The target was a bacterial cobalamin adenosyltransferase: MGGGGVLRVANLTQECSMVRLEDARPLIAAAEKKAQELGQPMNIAVADEGGNLVAHVRMDGAWLGSIDISIKKAFTSRAFDITTQELAKNAQPGGQFYGIHASNDGRVMIFAGGIPLKKNGKVVGAVGVSEGSGDQNHADATAGASAF

The starting binder was a nanobody, numbered here straight along its chain: EVQLVESGGGLVQPGGSLRLSCAASGFEFSLYSMSWVRQAPGKGLEWVATIYSGGDRIYYVDSVKGRFTISRDNAKKSLYLQMNSLRAEDTAVYYCARPSGGNFRPGGTGTYSHRGQGTLVTVSS

Backbone model:
């Protein structure tokens, strides 16, 4: 009954917790393709499970100001595990979460374009898209998230 | 299937006006930027104007600024070009187009995934 086997511990951080740059590249490519299809240059950002920026692209012609907004939409979606479109419904004047946009040092975005990234039913990151209409930003972010 | 159908072209004197229309179907019109492009006799396609999906950002080629107005009605899935102060150089077939690819700014080299059959505008004295 000799048992000299070595237990190998799976690297759980690689499997379940991290959106890495190699994950972000195809996601951003899919979102860029959708943006080109819509005829709308976009800012596209990907955040990891901590809400930290992994990658960002600004398509030619996209606004400078939407750089920050796309990054903050990714942060917002991860911070609350919800789309920014859904969060916005209760964050308008008169809603229960009105004022939430002032929290987190002003990093909470209350308009469409942020979508959580899920793996095995668990939110592990987010994508944020800004530049177009709310519907365009959401559609573009959805195309990116579907490639994850 | 994506369809774009232009109308409203015709013969007009210099200084006159025309309003072009484009009926869109087969896609979610309100999600897409739309453009007018034109082709003068013996020339290539020239970009004329682009309007973003919300109607909030509009761009024109310099030669038509102040004379042409692009607009859209997302509920009716329609694109329009109001052309005033027409000149002989505006004579062309005008196409409603759905842009794709890169730049949609003035001076950009965008491409078009779809365009209609065109409507002829002739400006002659």
């Amino acid at each position: 009954m000799g048992g000299g086997g070595v237990l190998r511990v799976a690297n759980l951080t690689q499997e379940c917790s991290m959106v890495r740059l190699e994950d972000a590249r195809p996601l951003i490519a899919a979102a860029e393709k959708k943006a080109q299809e819509l005829g709308q240059p976009m800012n596209i950002a990907v955040a990891d499970e901590g809400g930290n920026l992994v990658a960002h692209v600004r398509m030619d012609g996209a606004w400078l100001g939407s750089i920050d907004i796309s990054i903050k939409k990714a942060f917002t979606s991860r911070a609350f595990d919800i789309t920014t479109q859904e969060l916005a419904k209760n964050a308008q004047p008169g809603g229960q979460f009105y004022g939430i946009h002032a929290s987190n040092d002003g990093r909470v975005m209350i308009f469409a374009g942020g979508i959580p990234l899920k793996k095995n039913g668990k939110v592990v990151g987010a994508v944020g898209v800004s530049e177009g209409s709310g519907d365009q930003n959401h559609a573009d972010a959805t195309a990116g998230a579907s490639a994850f | 299937e994506v369809q774009l159908v232009e109308s409203g072209g015709g013969l007009v004197q210099p200084g006159g006006s025309l309003r072009l229309s484009c009926a869109a179907s087969g896609f979610e019109f309100s999600l897409y930027s739309m453009s007018w492009v034109r082709q003068a006799p013996g020339k290539g396609l020239e970009w004329v104007a682009t309007i973003y999906s919300g109607g909030d950002r509009i761009y024109y080629v310099d030669s038509v600024k102040g004379r042409f107005t692009i607009s859209r009605d997302n509920a009716k899935k329609s694109l329009y070009l109001q052309m005033n102060s027409l000149r002989a150089e505006d004579t062309a077939v005008y196409y409603c187009a759905r842009p794709s690819g890169g730049n949609f700014r003035p001076g950009g080299t965008g491409t078009y995934s779809h365009r209609g059959q065109g409507t002829l505008v002739t400006v002659s004295s």

Every structure and outcome that follows came from computation, and none from a measurement of binding.

The first variant made two changes to the nanobody, Leu31→Ile in CDR1 and Pro99→Glu in CDR3, and predicted affinity decreased sharply. In the parent, meaning the best design so far, Leu31 lay against the target's helical residues Asp135 and Gln136, with a backbone hydrogen bond to the latter. Pro99 only grazed the target's Gln36, Glu37 and Gly39. The variant could not be placed reliably, and either the altered branching at 31 or a new acid near Glu37 might have been responsible.

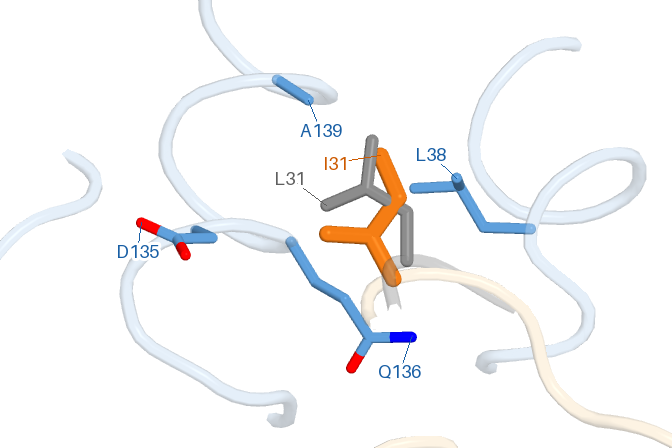
Leu31→Ile near target Leu38, Asp135, Gln136 and Ala139, with the old side chain gray, the new one orange and the target's residues blue. Here and below, any dashes link polar atoms that lie close in one sampled model; some don't hold up in repeat predictions, and the text doesn't count them.

Leu31→Thr, on its own, was predicted to weaken binding greatly. No dependable pose emerged. Threonine is shorter and more polar than leucine and branches next to the backbone, so it probably could not reproduce leucine's fit against the target's Asp135 and Gln136.

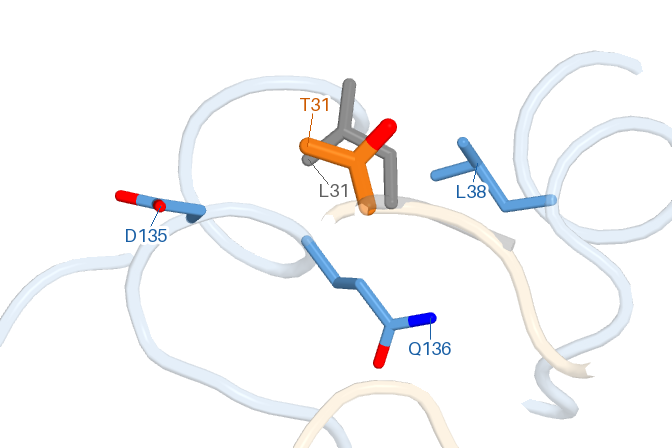
Leu31→Thr beside target Leu38, Asp135 and Gln136.

With Arg57→Lys in CDR2 and Phe104→Tyr in CDR3, the modelled interaction got much weaker. Arg57 had rested against the target's Trp63 and Glu131, forming a salt bridge with that glutamate and a hydrogen bond to its backbone. Phe104 had covered the target's Gly39 and Pro41. Lysine keeps the charge but lacks arginine's flat, hydrogen-bonding guanidinium group, while tyrosine adds a hydroxyl that needs room. With the new pose uncertain, neither change could be singled out.

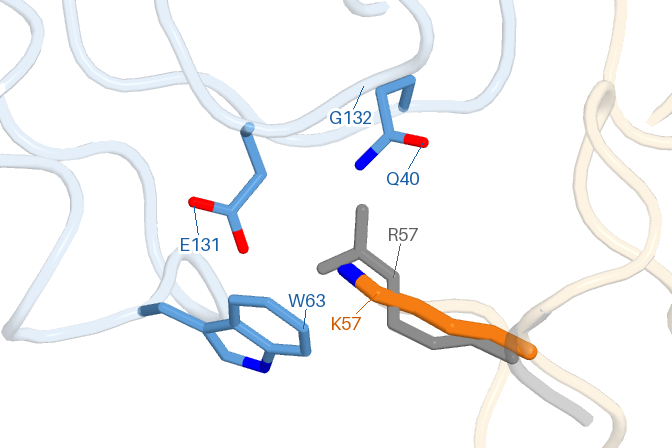
Arg57→Lys among target Gln40, Trp63, Glu131 and Gly132.

The pair Ser33→Met and Phe104→Gln was predicted to destabilize the complex severely. Ser33, in CDR1, had sat where a target helix runs into a loop, joined backbone to backbone with Leu38 and hydrogen-bonded to the backbone of Gly39. Methionine may have been too long for so close an approach, and glutamine removed the ring that had met the target's Pro41. No trustworthy structure was available to test either idea.

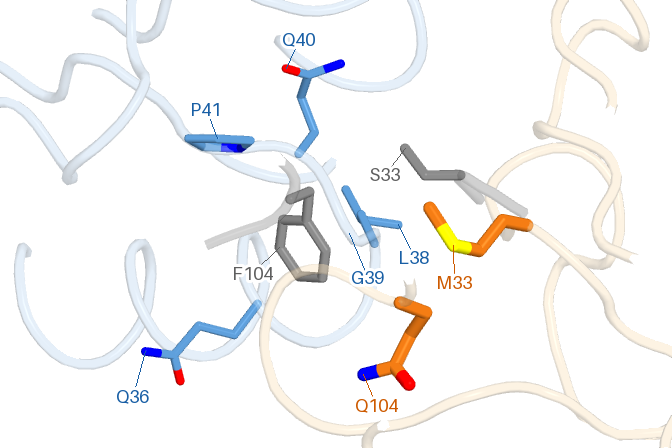
Ser33→Met and Phe104→Gln with target Gln36, Leu38, Gly39, Gln40 and Pro41.

Asn103→Pro, in CDR3, left predicted affinity about the same. Neither residue made a lasting contact with the target, and the loop apparently tolerated proline's stiffer backbone. Elsewhere, the binder's Ser53 lost its packing against target Gln136 at no evident cost. The starting design remained the parent.

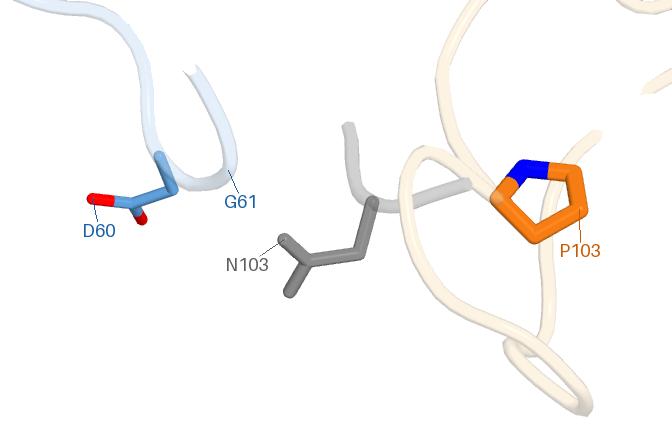
Asn103→Pro near target Asp60 and Gly61.

Back in CDR1, Tyr32→Trp made the modelled interaction far weaker. Tyr32 had leaned on the target's Glu37 and Leu38 at the end of their helix, whereas the tryptophan variant found no convincing placement. Being aromatic was evidently not enough, perhaps because the double ring was too broad or because the hydroxyl mattered.

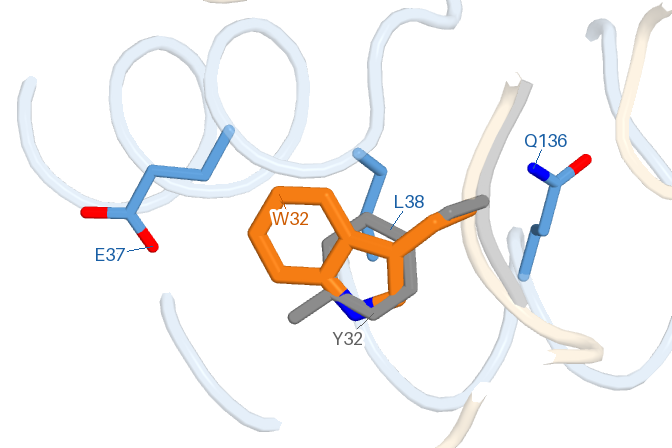
Tyr32→Trp beside target Glu37, Leu38 and Gln136.

One position along, Ser33→Thr was predicted to strengthen binding. Threonine kept serine's hydrogen bonds to the backbone of target Leu38 and Gly39, and its close fit against that glycine, while the binder's Ser53 again lost its packing against target Gln136. The contacts therefore did not explain the gain, though the added methyl may have filled a little space or steadied the hydroxyl. This variant became the parent.

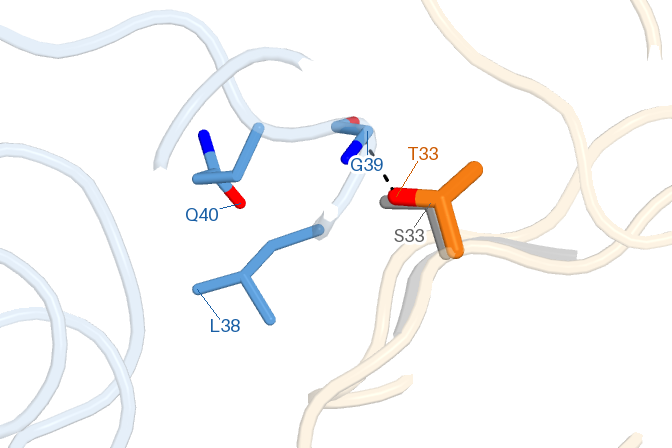
Ser33→Thr against target Leu38, Gly39 and Gln40.

On that background, Arg105→Tyr made essentially no difference to predicted binding. This CDR3 arginine had only brushed the target's Gly61, and tyrosine found no steady partner. The position seemed peripheral, and the change was not kept.

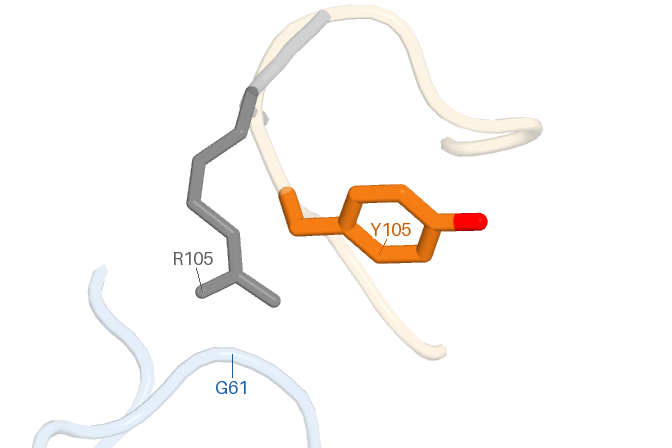
Arg105→Tyr near target Gly61, with the old binder laid onto the new pose.

Leu31→Phe together with Asp56→Tyr brought a large decrease in predicted affinity. Asp56, in CDR2, had no persistent target contact, while Leu31 was seated against the target's Asp135 and Gln136. Crowding by a rigid ring at 31 was thus the likelier cause, although the changes were not separated and the resulting pose was unreliable.

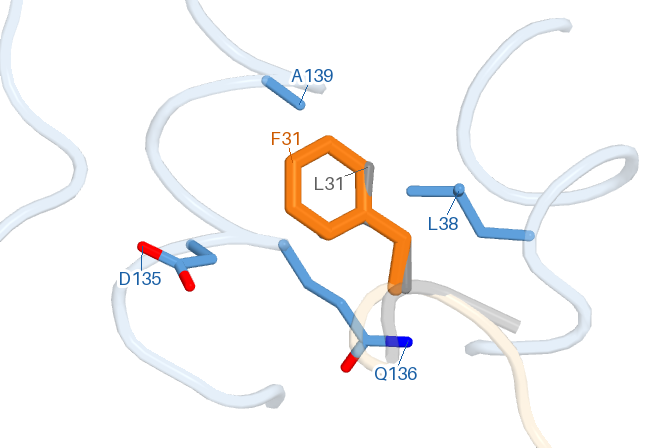
Leu31→Phe with target Leu38, Asp135, Gln136 and Ala139.

The adjacent changes Tyr32→Lys and Thr33→Tyr were predicted to destabilize the complex greatly. In this parent, Tyr32 hydrogen-bonded to the target's Glu37 as well as lying against it and Leu38. Lysine might have paired with that acid, but it gave up the ring, and tyrosine at 33 put a bulky group where the two backbones met. Either could have disrupted CDR1's fit, and no clear binding arrangement remained.

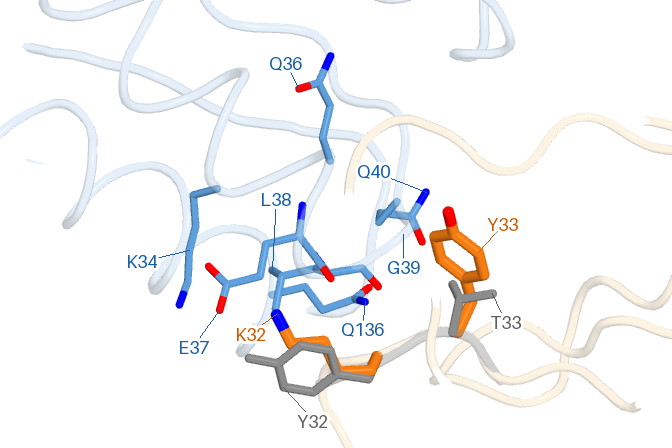
Tyr32→Lys and Thr33→Tyr, laid onto the parent's pose, with target Lys34, Gln36, Glu37, Leu38, Gly39, Gln40 and Gln136.

When Ser53→Ala in CDR2 was combined with Pro99→Tyr in CDR3, the modelled interaction got much stronger. Alanine traded serine's hydrogen bond to target Gln136 for packing against the same residue. Tyr99 settled onto the target's Gly39, which proline had only skimmed; having no side chain, glycine leaves its backbone open to a flat ring.

The rest of CDR3 adjusted too. The binder's Ser100 now met target Glu37, and Asn103 reached target Pro41 and Gly61, while Phe104 left Gly39. The gain could have come from either change or both, and both were carried into the new parent.

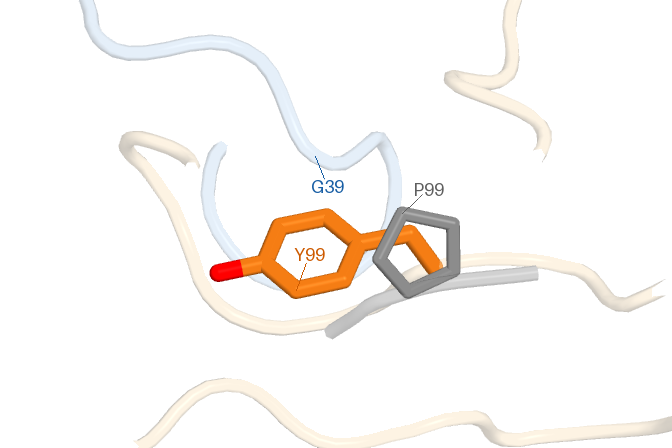
Pro99→Tyr beside target Gly39.

Further along CDR3 came Ser100→Arg and Gly101→His, and predicted affinity increased. His101 retained glycine's backbone-to-backbone hydrogen bond with target Gln36. It also nestled against the target's Gln36, Gly39 and Pro41 and hydrogen-bonded to the backbone of Asp60, a role that suits a ring able both to pack and to make polar contacts. Arg100 gave up serine's contact with target Glu37 and only grazed Gln36 and Gly39.

Meanwhile the binder's Asn103 let go of Pro41 and Gly61, and Phe104 gained contact with Asp60. The histidine had the more visible role, but its share of the gain was not isolated. This variant became the parent.

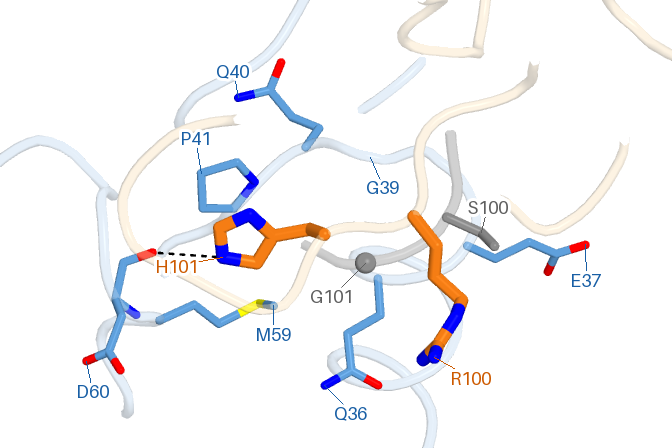
Gly101→His and Ser100→Arg among target Gln36, Glu37, Gly39, Gln40, Pro41, Met59 and Asp60.

Arg100→Thr was then predicted to weaken binding. Both residues made only glancing contact with the target's Gln36 and Gly39, so the contacts offered no explanation. Arginine may have supplied a longer-range attraction to acids such as target Glu37, or favored a useful loop shape. It stayed in place.

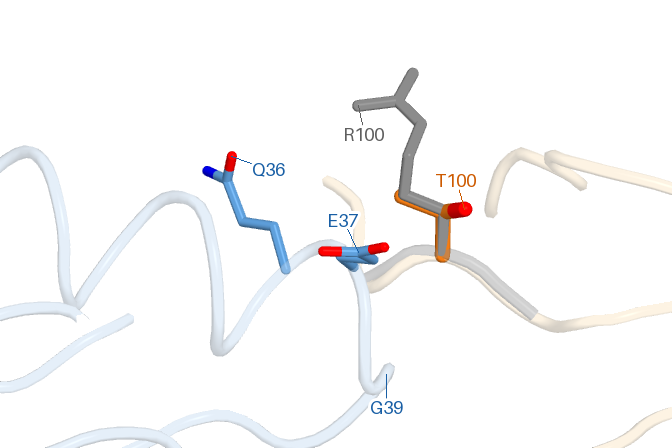
Arg100→Thr near target Gln36, Glu37 and Gly39.

With Tyr32→Glu, predicted affinity decreased steeply. The change removed the ring that lay on the target's Glu37 and Leu38 and would have put a negative charge beside that glutamate. Lost packing and repulsion were both plausible, though the pose was too uncertain to show either.

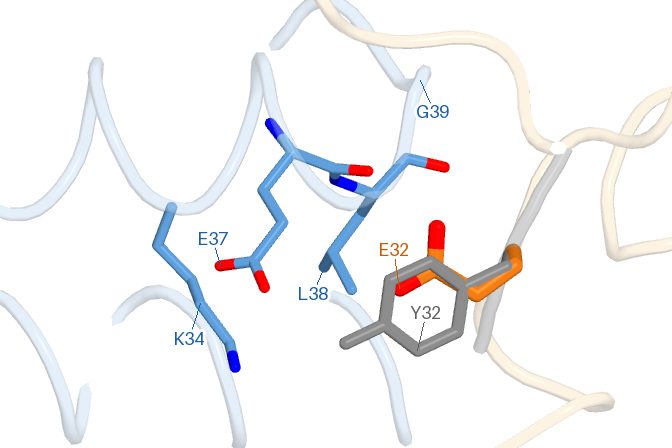
Tyr32→Glu, laid onto the parent's pose, with target Lys34, Glu37, Leu38 and Gly39.

A variant carrying Leu31→His and Arg100→Leu had a much weaker modelled interaction. His31 kept the backbone hydrogen bond to target Gln136 and the contact with Asp135, but neither it nor the binder's Ala53 packed against Gln136 any longer. Leu100 reached target Glu37, although without arginine's charge. Since single changes at both positions had already been costly, both may have contributed here.

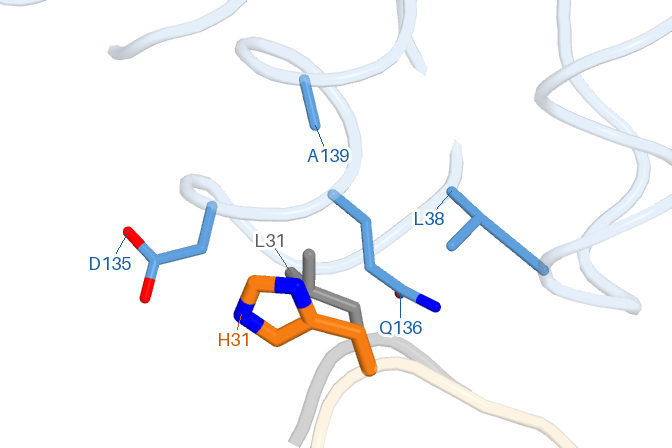
Leu31→His beside target Leu38, Asp135, Gln136 and Ala139.

Thr33→Asp with Arg57→Tyr was predicted to destabilize the complex markedly. In the parent, Thr33 hydrogen-bonded to the backbone of both target Leu38 and Gly39, and a charged aspartate cannot donate such bonds as a hydroxyl can. Tyrosine at 57 might still have lain against target Trp63, but it could not replace the salt bridge to Glu131. The variant had no well-defined pose, and either loss could have mattered.

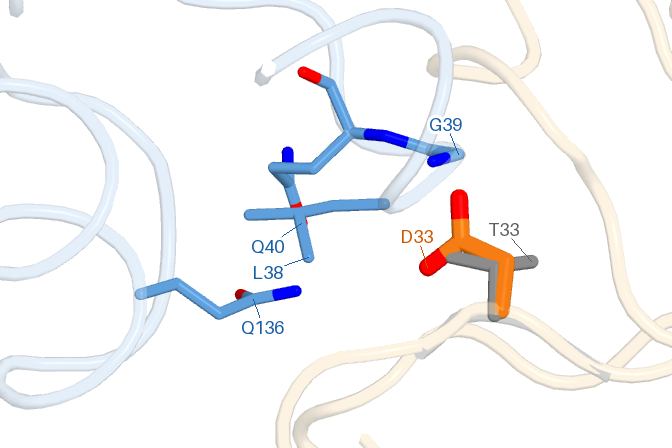
Thr33→Asp, laid onto the parent's pose, with target Leu38, Gly39, Gln40 and Gln136.

Tyr32→Ile and Tyr99→Arg together were predicted to weaken binding greatly. Ile32 still touched target Leu38 but no longer Glu37, and Arg99 scarcely reached the Gly39 that tyrosine had covered. The binder's His101 exchanged its backbone-to-backbone bond with target Gln36 for a different hydrogen bond to that residue and lost Gly39, while Phe104 came away from target Asp60. Removing the two rings appeared to loosen their neighbors as well, and the parent was retained.

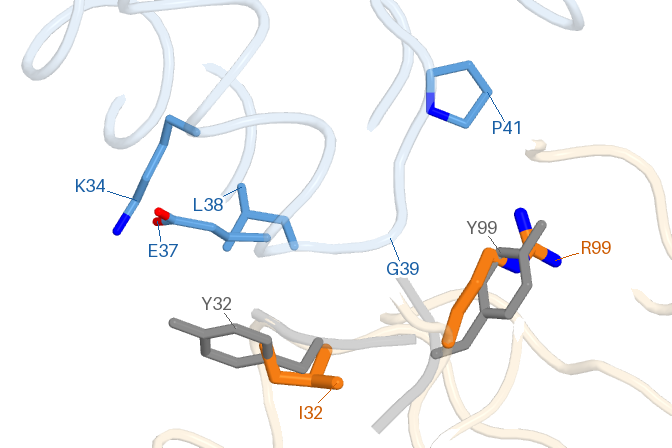
Tyr32→Ile and Tyr99→Arg with target Lys34, Glu37, Leu38, Gly39 and Pro41.

The best design overall therefore carried Ser33→Thr, Ser53→Ala, Pro99→Tyr, Ser100→Arg and Gly101→His. Its interface was modelled with confidence, and its predicted affinity was far higher than that of the start.

Its sequence was: EVQLVESGGGLVQPGGSLRLSCAASGFEFSLYTMSWVRQAPGKGLEWVATIYAGGDRIYYVDSVKGRFTISRDNAKKSLYLQMNSLRAEDTAVYYCARYRHGNFRPGGTGTYSHRGQGTLVTVSS

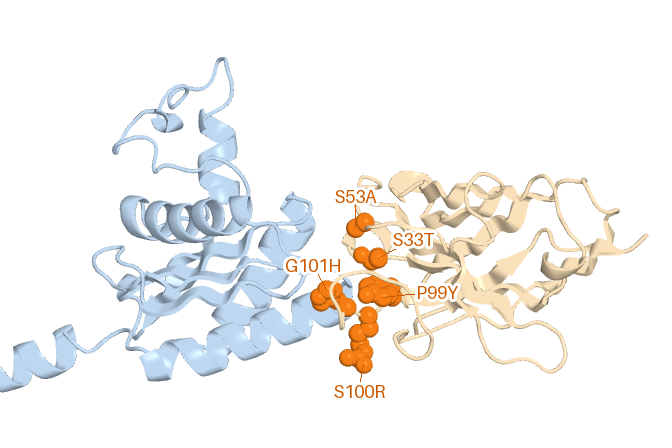
The whole final complex, with the target pale blue, the binder pale orange and the side chains that differ from the start as orange spheres.

What the predictions favored was a binder gathered around the target's helix end and loop from Gln36 to Pro41. On the binder, that meant a small hydroxyl-bearing residue at 33, threonine in preference to serine, to bond with the exposed target backbone. Around it stood rings: Tyr32 on target Glu37 and Leu38, Tyr99 on Gly39, His101 between Gln36 and Asp60, Phe104 on Asp60 and Gly61, and Tyr52, which was never varied, on Gln40 and Pro41. On the flanks, the favored binder set Leu31 and Ala53 against target Gln136, and Arg57 against Trp63 and Glu131. Arginine was also preferred to threonine at 100, despite making little contact. The preferences at 53, 57, 99, 101 and 104 rested on paired changes and were less certain.

Binder positions 103 and 105 each tolerated a change while they had little or no contact with the target. What the predictions argued against was replacing Leu31 or Tyr32, even with a similar residue, and, on the evidence of paired changes, putting bulk or charge at 33 or giving up the arginine at 57.